Mutations in a minibinder against a Cardiobacterium KilA-N domain-containing protein

The starting design was an 88-residue helical minibinder, set against a mostly helical site on a KilA-N domain-containing protein from Cardiobacterium. All structures and effects on binding are computed predictions, not measurements, and may be mistaken.

Target sequence: MNAITLKWEGIDLHANRDAWFNATEIAEAHGKEVYDWLRLSETKRYIAALCRLETDKEAELKPGKSRIYTTASFVKTRRGKYGGTWLHPDLMVCFARWISIEFEVWCDQTIKRLLTERPAWQVARAESNICAQVMAEILQTTRAAAGKETRAYHFSNEALLCNEALTGRREALPRDNLPAPALRMLIRLEAANAALIAHDKPYHERKVHLQGMAAPIRLRYYTEALQ

Starting design: MSKEEKKMIKKLLKEIFKEAKEEMKKSKDKSPVEQQLIGLQTALKVGKKKIKKEGLNEKQFMKFYNKNLLAVLLDMFQEELDKKEKKE

Backbone model:
Amino acid sequence: MNAITLKWEGIDLHANRDAWFNATEIAEAHGKEVYDWLRLSETKRYIAALCRLETDKEAELKPGKSRIYTTASFVKTRRGKYGGTWLHPDLMVCFARWISIEFEVWCDQTIKRLLTERPAWQVARAESNICAQVMAEILQTTRAAAGKETRAYHFSNEALLCNEALTGRREALPRDNLPAPALRMLIRLEAANAALIAHDKPYHERKVHLQGMAAPIRLRYYTEALQ
Amino acid sequence: MSKEEKKMIKKLLKEIFKEAKEEMKKSKDKSPVEQQLIGLQTALKVGKKKIKKEGLNEKQFMKFYNKNLLAVLLDMFQEELDKKEKKE
């Protein structure tokens, strides 16, 4: 959601949370009348549902002292210079969908896009797989350059080194159970270890370096697990 | 290493970089980090293949290649990860 702009008719939908708006002016610009929208059974049911939802929230926050939301909480009529039907911001999207079929289509397409985008965790998970493969290939290539065969335990030892730096424990680490920040640190650890291997740094020196890299996130995410 | 060997290796490194960049461009549907890692994988694969093709001393070339190309690329990759983390 962080990269998505939610704007309609020059109004920033995200930032306009407390500002009532003159729906009459907007409706007139589109050749429509707010009364025609307000009298729809669907609109009345939507407002009733919104009132129920907000009343229930208030009762949960302030037991025994909660206010009751009614249509007047969301719809107000004004006279004079700034006359017209004024709507609470919580009705803005509902009203805008009635005003503009293009906006309704845009909303539907935006929701579809949000549901189909790769979540940050899935991206980090995919990145961590490729990074582990790169580290393994660097290990094998570096050992081959020294005339050495690479066995399964050589790969496991390097994986355990990175796991220990991250968690404080030298053990297998199921990546499907890691949060995205931990996966991103594991990527950094594996990339750094691969670089250190390519620079011919000995195991102990690499261990000290990786432990130092991971200390802040290990304290944040894994200190409670170690206790 | 001789002066002639260093010139040949530099030429091979430029060719390997070019192939890695081309493979990264083919993966534009992937995250920037995924693309960089695919580039590193490509460099490793293509490098092995070119060493065999040119008849170079595999042991000496891979030692030079790891230290002067792969390690540098990994250091640069680490710097980009650090830069991305600071913005978050």
């Amino acid at each position: 959601m962080n990269a998505i702009t939610l704007k309609w008719e020059g109004i920033d939908l995200h930032a306009n949370r407390d500002a009532w708006f003159n729906a009459t002016e907007i409706a007139e610009a589109h050749g429509k009348e707010v009364y025609d929208w307000l009298r729809l059974s669907e609109t009345k049911r939507y407002i009733a549902a919104l009132c129920r939802l907000e009343t229930d929230k208030e009762a949960e926050l302030k037991p025994g002292k909660s206010r009751i939301y009614t249509t007047a909480s969301f719809v107000k009529t004004r006279r004079g210079k700034y006359g017209g039907t004024w709507l609470h911001p919580d009705l803005m999207v509902c009203f805008a969908r009635w005003i503009s079929i293009e906006f309704e289509v845009w909303c539907d397409q935006t929701i579809k896009r949000l549901l189909t985008e790769r979540p940050a965790w899935q991206v980090a998970r995919a990145e961590s797989n490729i990074c582990a493969q790169v580290m393994a290939e660097i290990l094998q290539t570096t050992r081959a350059a020294a005339g050495k065969e690479t066995r399964a335990y050589h790969f496991s030892n390097e994986a355990l080194l990175c796991n220990e730096a991250l968690t404080g424990r030298r053990e297998a680490l199921p990546r499907d159970n890691l949060p995205a920040p931990a996966l991103r640190m594991l990527i950094r650890l594996e990339a750094a270890n691969a670089a250190l291997i390519a620079h011919d740094k000995p195991y102990h020196e690499r261990k000290v370096h990786l432990q130092g890299m991971a200390a802040p996130i290990r304290l944040r995410y894994y200190t409670e697990a170690l206790q | 290493m001789s002066k002639e060997e260093k010139k040949m290796i530099k030429k091979l490194l430029k060719e390997i970089f070019k192939e890695a960049k081309e493979e990264m461009k083919k993966s534009k549907d992937k995250s920037p980090v995924e693309q960089q890692l695919i580039g590193l994988q490509t460099a490793l694969k293509v490098g092995k293949k070119k060493i065999k093709k040119e008849g170079l001393n595999e042991k000496q070339f891979m030692k030079f290649y790891n230290k002067n190309l792969l390690a540098v690329l990994l250091d640069m990759f680490q710097e980009e990860l650090d830069k991305k983390e600071k913005k978050e």

The binder's second helix lay along the target helix running from Glu127 to Gln140. Its third helix crossed target Thr141 to Ala145, then followed the target stretch from Arg184 to His199, where binder Asp82 and Glu85 formed salt bridges with target Arg188. Each candidate carried mutations made on the best design so far, the template, and was compared with it.

Candidate 1. Val33 to Asn was combined with Glu34 to Ile. Both original residues packed against target Glu127, and Glu34 also touched target Ile130 and formed a salt bridge with target Arg118. The candidate was predicted to bind much more weakly, and no reliable pose emerged. Losing either the valine's nonpolar surface or the salt bridge could have contributed.

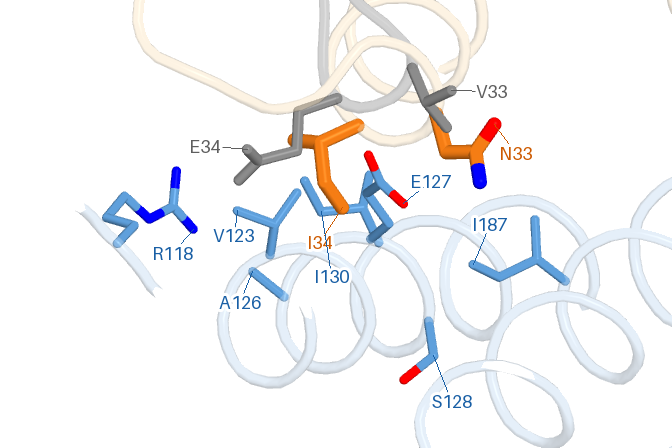
Val33 to Asn and Glu34 to Ile, overlaid on the earlier pose near target Arg118, Glu127 and Ile130, with old side chains gray, new ones orange and target residues blue. Each close-up shows one of several predicted models, with close polar atoms joined by dashes; only those that persist from model to model count as bonds in the text.

Candidate 2. Glu34 to Val replaced the partner of target Arg118, and Gln78 to Tyr replaced a third-helix residue resting on target Arg188. Predicted binding was far weaker, with no dependable placement of the binder. Valine's branching suits helices poorly and tyrosine may have been too bulky, but the effects could not be separated.

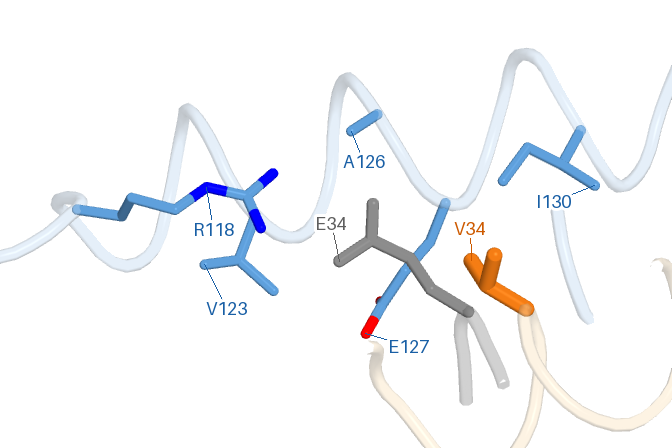
Glu34 to Val, overlaid on the earlier pose beside target Arg118, Glu127 and Ile130.

Candidate 3. Ser31 to Trp altered a loop residue hydrogen-bonded to target Glu127. Asn66 to Gln lengthened a residue that hydrogen-bonded to target Thr142 and touched target Ala198. This pair was predicted to bind much more weakly, and its position was uncertain. Both hydrogen bonds may have depended on a short side chain.

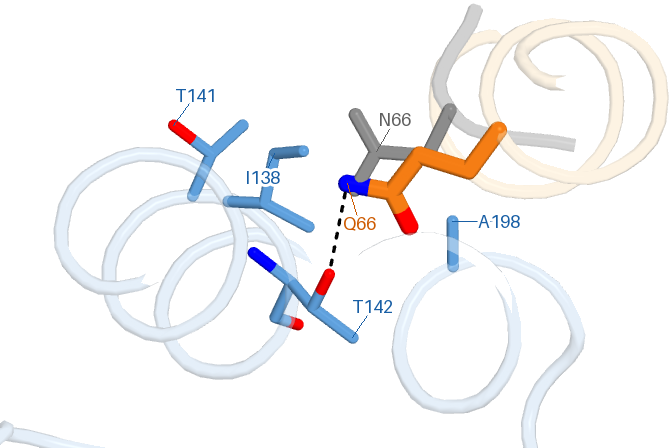
Asn66 to Gln near target Thr141, Thr142 and Ala198.

Candidate 4. Val33 to Glu changed a residue packed on target Glu127, while Glu85 to Lys reversed a charge paired with target Arg188. Much weaker binding was predicted, again without a trustworthy pose. Each mutation would put like charges together, so repulsion was a plausible cause.

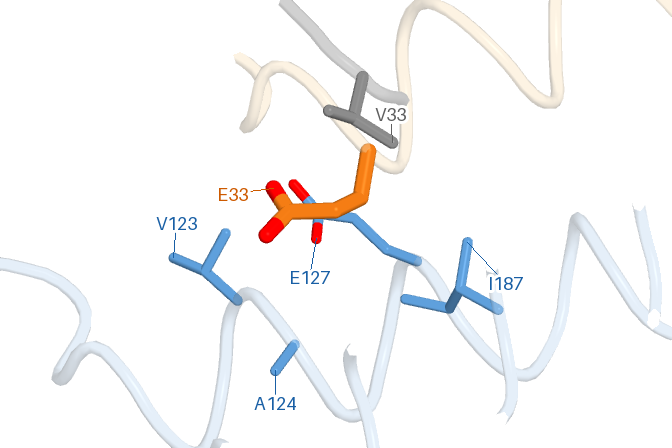
Val33 to Glu, overlaid on the earlier pose near target Val123 and Glu127.

Candidate 5. Ser31 to Thr and Gln41 to Lys changed residues hydrogen-bonded to target Glu127 and Gln133, respectively. The candidate was predicted to bind far more weakly. Yet both bonds survived, and binder Lys48 gained a salt bridge with target Glu137. The contacts did not explain the result.

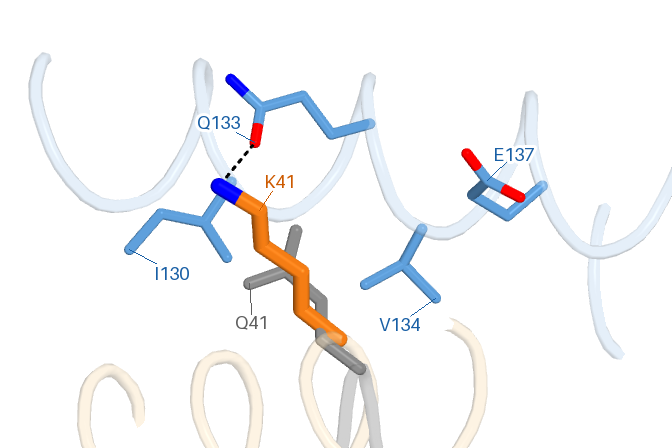
Gln41 to Lys among target Ile130, Gln133, Val134 and Glu137.

Candidate 6. Leu40 to Ile reshaped a residue packed on target Val134, and Lys63 to Arg changed one that only grazed target Ala145. The design was predicted to bind more tightly and became the template, carrying both mutations forward. Neither new residue made more than a glancing contact, but binder Asp75 now packed on target His199 and binder Gln78 on target Ala191. A small shift in how the third helix sat may have been responsible.

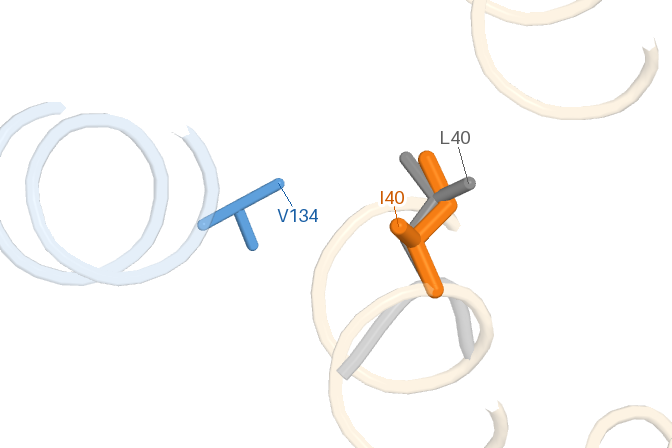
Leu40 to Ile beside target Val134.

Candidate 7. Val33 to Tyr enlarged the residue against target Glu127. Gln78 to Ala shortened one that now packed on target Ala191 and Ala192 and hydrogen-bonded to the backbone of the latter. Predicted binding fell sharply, and no clear pose was found. Tyrosine may have crowded one end of the interface, or alanine left a gap at the other.

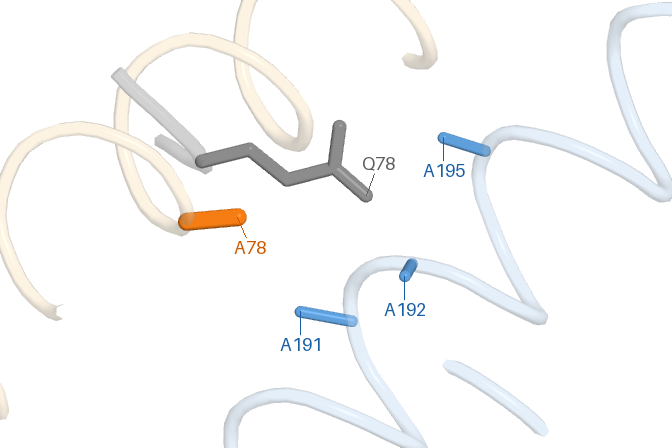
Gln78 to Ala opposite target Ala191, Ala192 and Ala195.

Candidate 8. Leu44 to Met and Leu70 to His changed leucines that both packed on target Ile138, with Leu44 also touching target Glu137. The result was predicted to bind much more weakly and could not be placed reliably. A polar histidine probably suited this hydrophobic patch poorly, though the more flexible methionine may also have mattered.

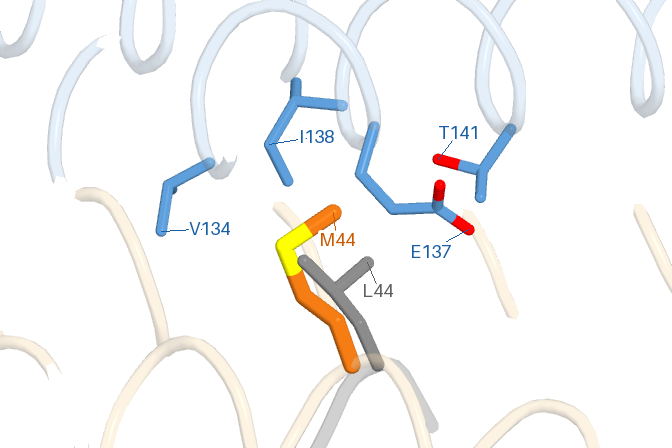
Leu44 to Met, overlaid on the earlier pose near target Val134, Glu137, Ile138 and Thr141.

Candidate 9. Ser31 to Thr, at the hydrogen bond to target Glu127, was paired with Glu34 to Met. In this template, Glu34 packed on target Ile130 and Glu127, close to the latter's like charge. The candidate was predicted to bind about as tightly, and the template was kept. Thr31 preserved the hydrogen bond, while Met34 kept the packing and reached target Ala126. Threonine's apparent tolerance here pointed to Lys41 as the likelier problem in candidate 5.

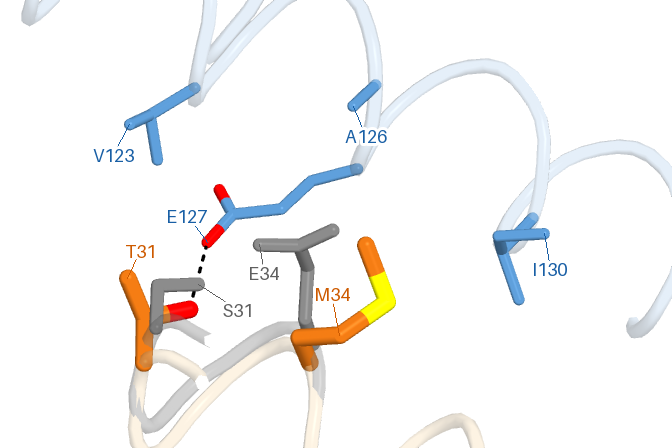
Ser31 to Thr and Glu34 to Met near target Ala126, Glu127 and Ile130.

Candidate 10. Leu44 to Trp replaced a contact with target Glu137 and Ile138, and Gln78 to Trp one with target Ala191 and Ala192. Binding was predicted to be far weaker. Trp44 moved onto target Thr141, and Trp78 held only target Ala192. Despite some new contacts elsewhere, binder Leu74 lost target Ile138 and binder Asn66 lost its bond to target Thr142, suggesting that the large rings displaced the helices.

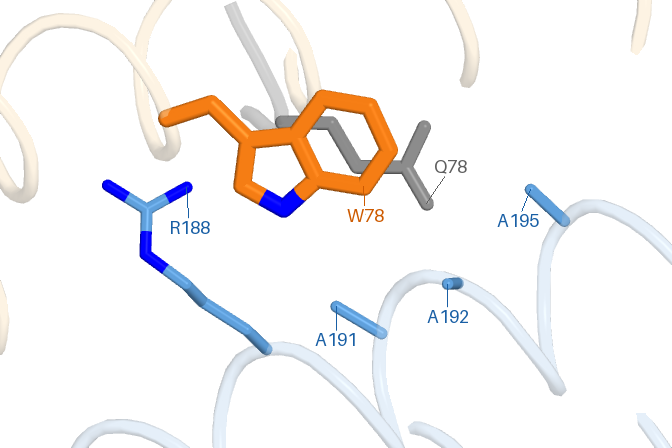
Gln78 to Trp near target Arg188, Ala191, Ala192 and Ala195.

Candidate 11. Lys48 to His changed a residue hydrogen-bonded to target Gln140. Leu74 to Trp enlarged one packed among target Ile138, Ala194 and Ala195. The pair was predicted to bind much more weakly. His48 made no lasting contact. Trp74 additionally reached target Val134 and Ala191, but binder Asp75 and Gln78 lost their hydrogen bonds to the target, so the ring may have wedged the third helix out of place.

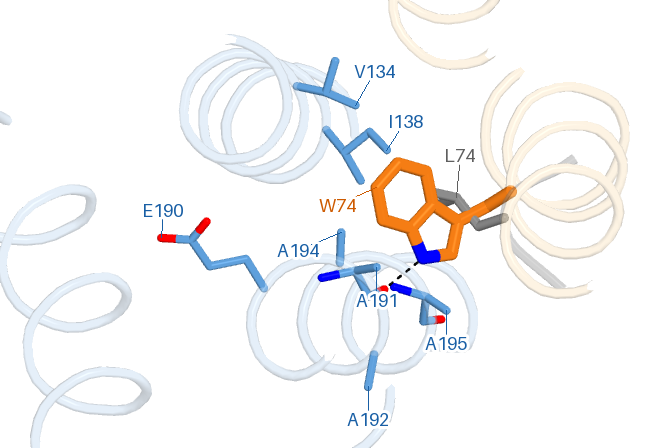
Leu74 to Trp among target Val134, Ile138, Ala191, Ala194 and Ala195.

Candidate 12. Ala71 to Phe enlarged a residue against target Ala198 and His199, and Leu81 to Glu put a charge where leucine had packed on target Arg188. Predicted binding weakened greatly. Phe71 only brushed target His199, and Glu81 formed no salt bridge with target Arg188. Binder Arg63 gained one with target Asp200, but binder Leu74 lost target Ile138 and Ala194. Phenylalanine may have been too large for so close an approach.

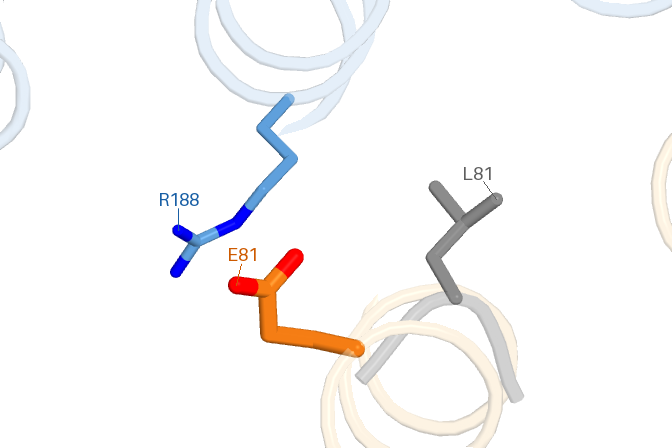
Leu81 to Glu beside target Arg188, with the old binder overlaid on the new pose.

Candidate 13. Lys59 to Val changed a residue on target Ala145, and Leu74 to Ile one on target Ile138, Ala194 and Ala195. This candidate was predicted to bind far more weakly. Both new residues kept those partners, although binder Leu44 lost target Ile138. The contacts explained little, but branching near the backbone may have strained the third helix.

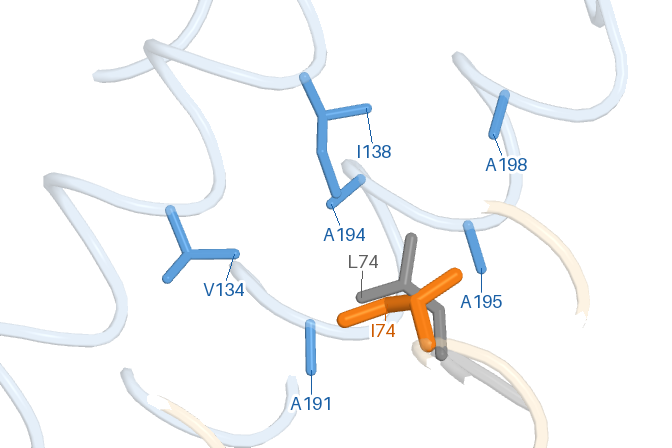
Leu74 to Ile among target Ile138, Ala194 and Ala195.

Candidate 14. Gln41 to Leu replaced the residue hydrogen-bonded to target Gln133. Gln78 to Leu replaced the one that packed on target Ala191 and Ala192 and bonded to the target backbone. Tighter binding was predicted, and this design became the template, adding both leucines to Ile40 and Arg63. Leu41 packed on target Gln133, Val134 and Glu137, and Leu78 on target Arg188, Ala191 and Ala192. Covering these small nonpolar residues and the stems of their polar neighbors probably outweighed the lost hydrogen bonds, although neither leucine was tested alone.

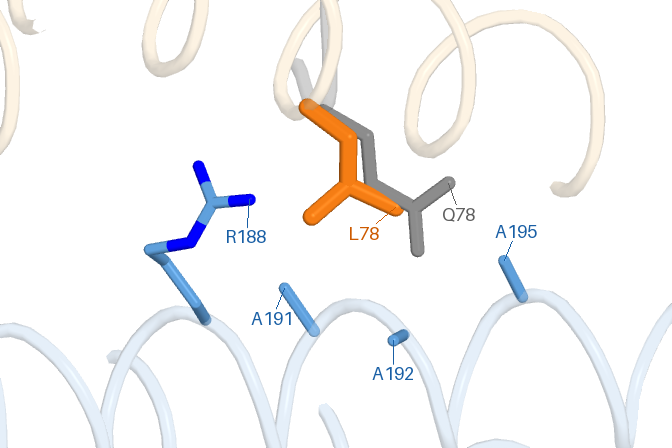
Gln78 to Leu against target Arg188, Ala191, Ala192 and Ala195.

Candidate 15. Ala20 to Ile changed a first-helix residue with no persistent target contact. Glu34 to Met replaced a residue that, in this template, paired with target Arg118 and packed on target Glu127 and Ile130. The candidate was predicted to bind much more weakly. Met34 packed as in candidate 9, but binder Ile38 lost target Ile130 and binder Leu41 lost target Glu137. Since Met34 had been tolerated earlier, Ile20 may have disturbed the binder's fold, or the salt bridge may have mattered in this template.

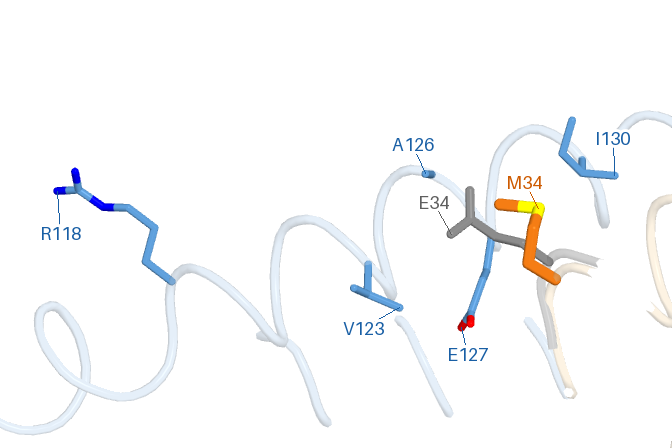
Glu34 to Met near target Arg118, Ala126, Glu127 and Ile130.

Candidate 16. Asp29 to Val altered a loop residue that skimmed target Arg118, and Leu44 to Pro one packed on target Val134, Glu137 and Ile138. A large loss of binding was predicted. Val29 made no stable contact, Pro44 retained only target Glu137, and binder Lys48 lost its bond to target Gln140. Proline probably distorted the second helix as well as removing nonpolar packing.

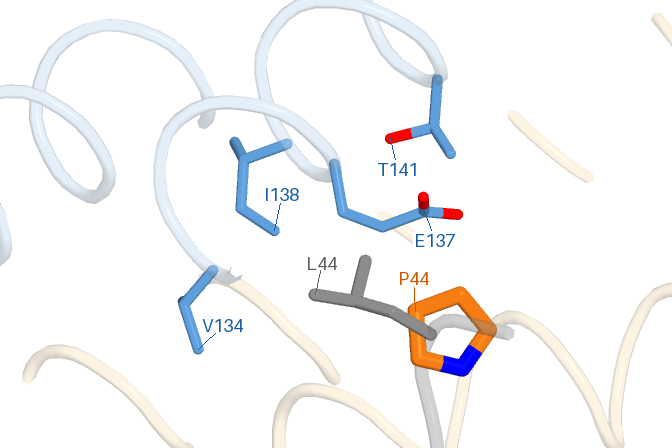
Leu44 to Pro near target Val134, Glu137, Ile138 and Thr141.

Candidate 17. Lys30 to Ser shortened a loop residue in marginal contact with target Arg118. Asn66 to Leu replaced a residue now hydrogen-bonded to target Thr141 and Thr142. The design was predicted to bind more weakly. Neither new residue kept a steady hold on the target. Leucine's side chain cannot hydrogen-bond to threonine hydroxyls, making it the likelier cause.

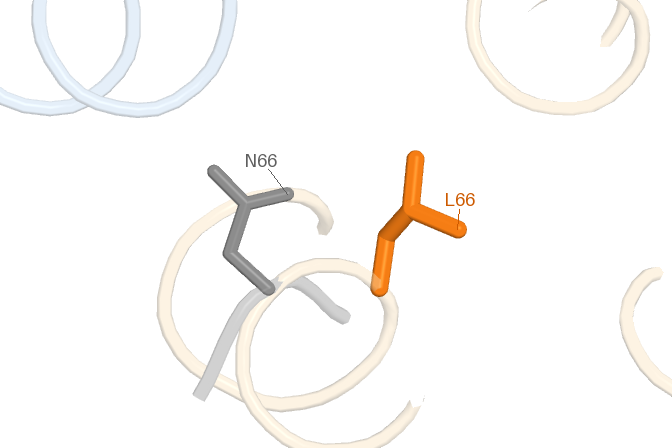
Asn66 to Leu, with the old binder overlaid on the new pose and no target residue near enough to be drawn.

Candidate 14 was the best design overall. It carried Leu40 to Ile, Gln41 to Leu, Lys63 to Arg and Gln78 to Leu, and was predicted to bind much more tightly than the starting design, with a confidently modelled interface.

Final design: MSKEEKKMIKKLLKEIFKEAKEEMKKSKDKSPVEQQLIGILTALKVGKKKIKKEGLNEKQFMRFYNKNLLAVLLDMFLEELDKKEKKE

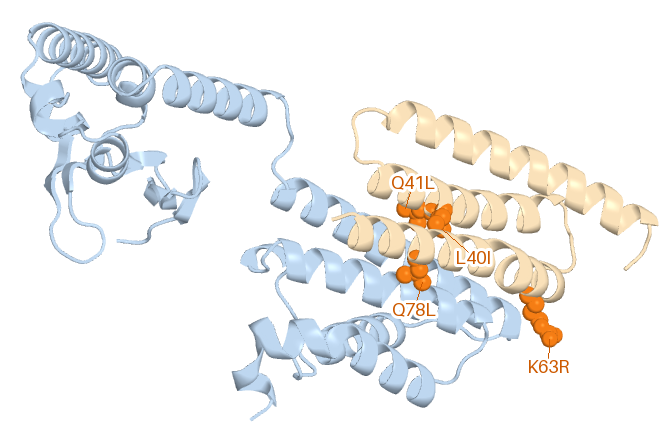
The final complex, with the target pale blue, the binder pale orange and side chains that differ from the start as orange spheres.

For this target, the predictions favored medium-sized aliphatic side chains at the center of the interface. Binder Leu37, Ile38, Ile40, Leu41, Leu44 and Leu70 covered target Ile130, Val134 and Ile138, while binder Leu74, Phe77 and Leu78 covered the alanine-rich face from target Ala191 to Ala195. Small residues appeared to suit binder positions 31, 33 and 71.

The favored design also kept polar partners around that center: binder Ser31 with target Glu127, binder Glu34 with target Arg118, binder Lys48 with target Glu137 and Gln140, binder Asn66 with target Thr141 and Thr142, binder Asp75 with target His199, and binder Asp82 and Glu85 with target Arg188. The predictions disfavored candidates that introduced large aromatic rings at the interface, a proline or extra backbone-adjacent branching in some helical positions, or new like-charge pairs, and none that replaced Val33, Leu44, Asn66 or Leu74 matched its template. Because mutations came in pairs, these preferences remain inferences.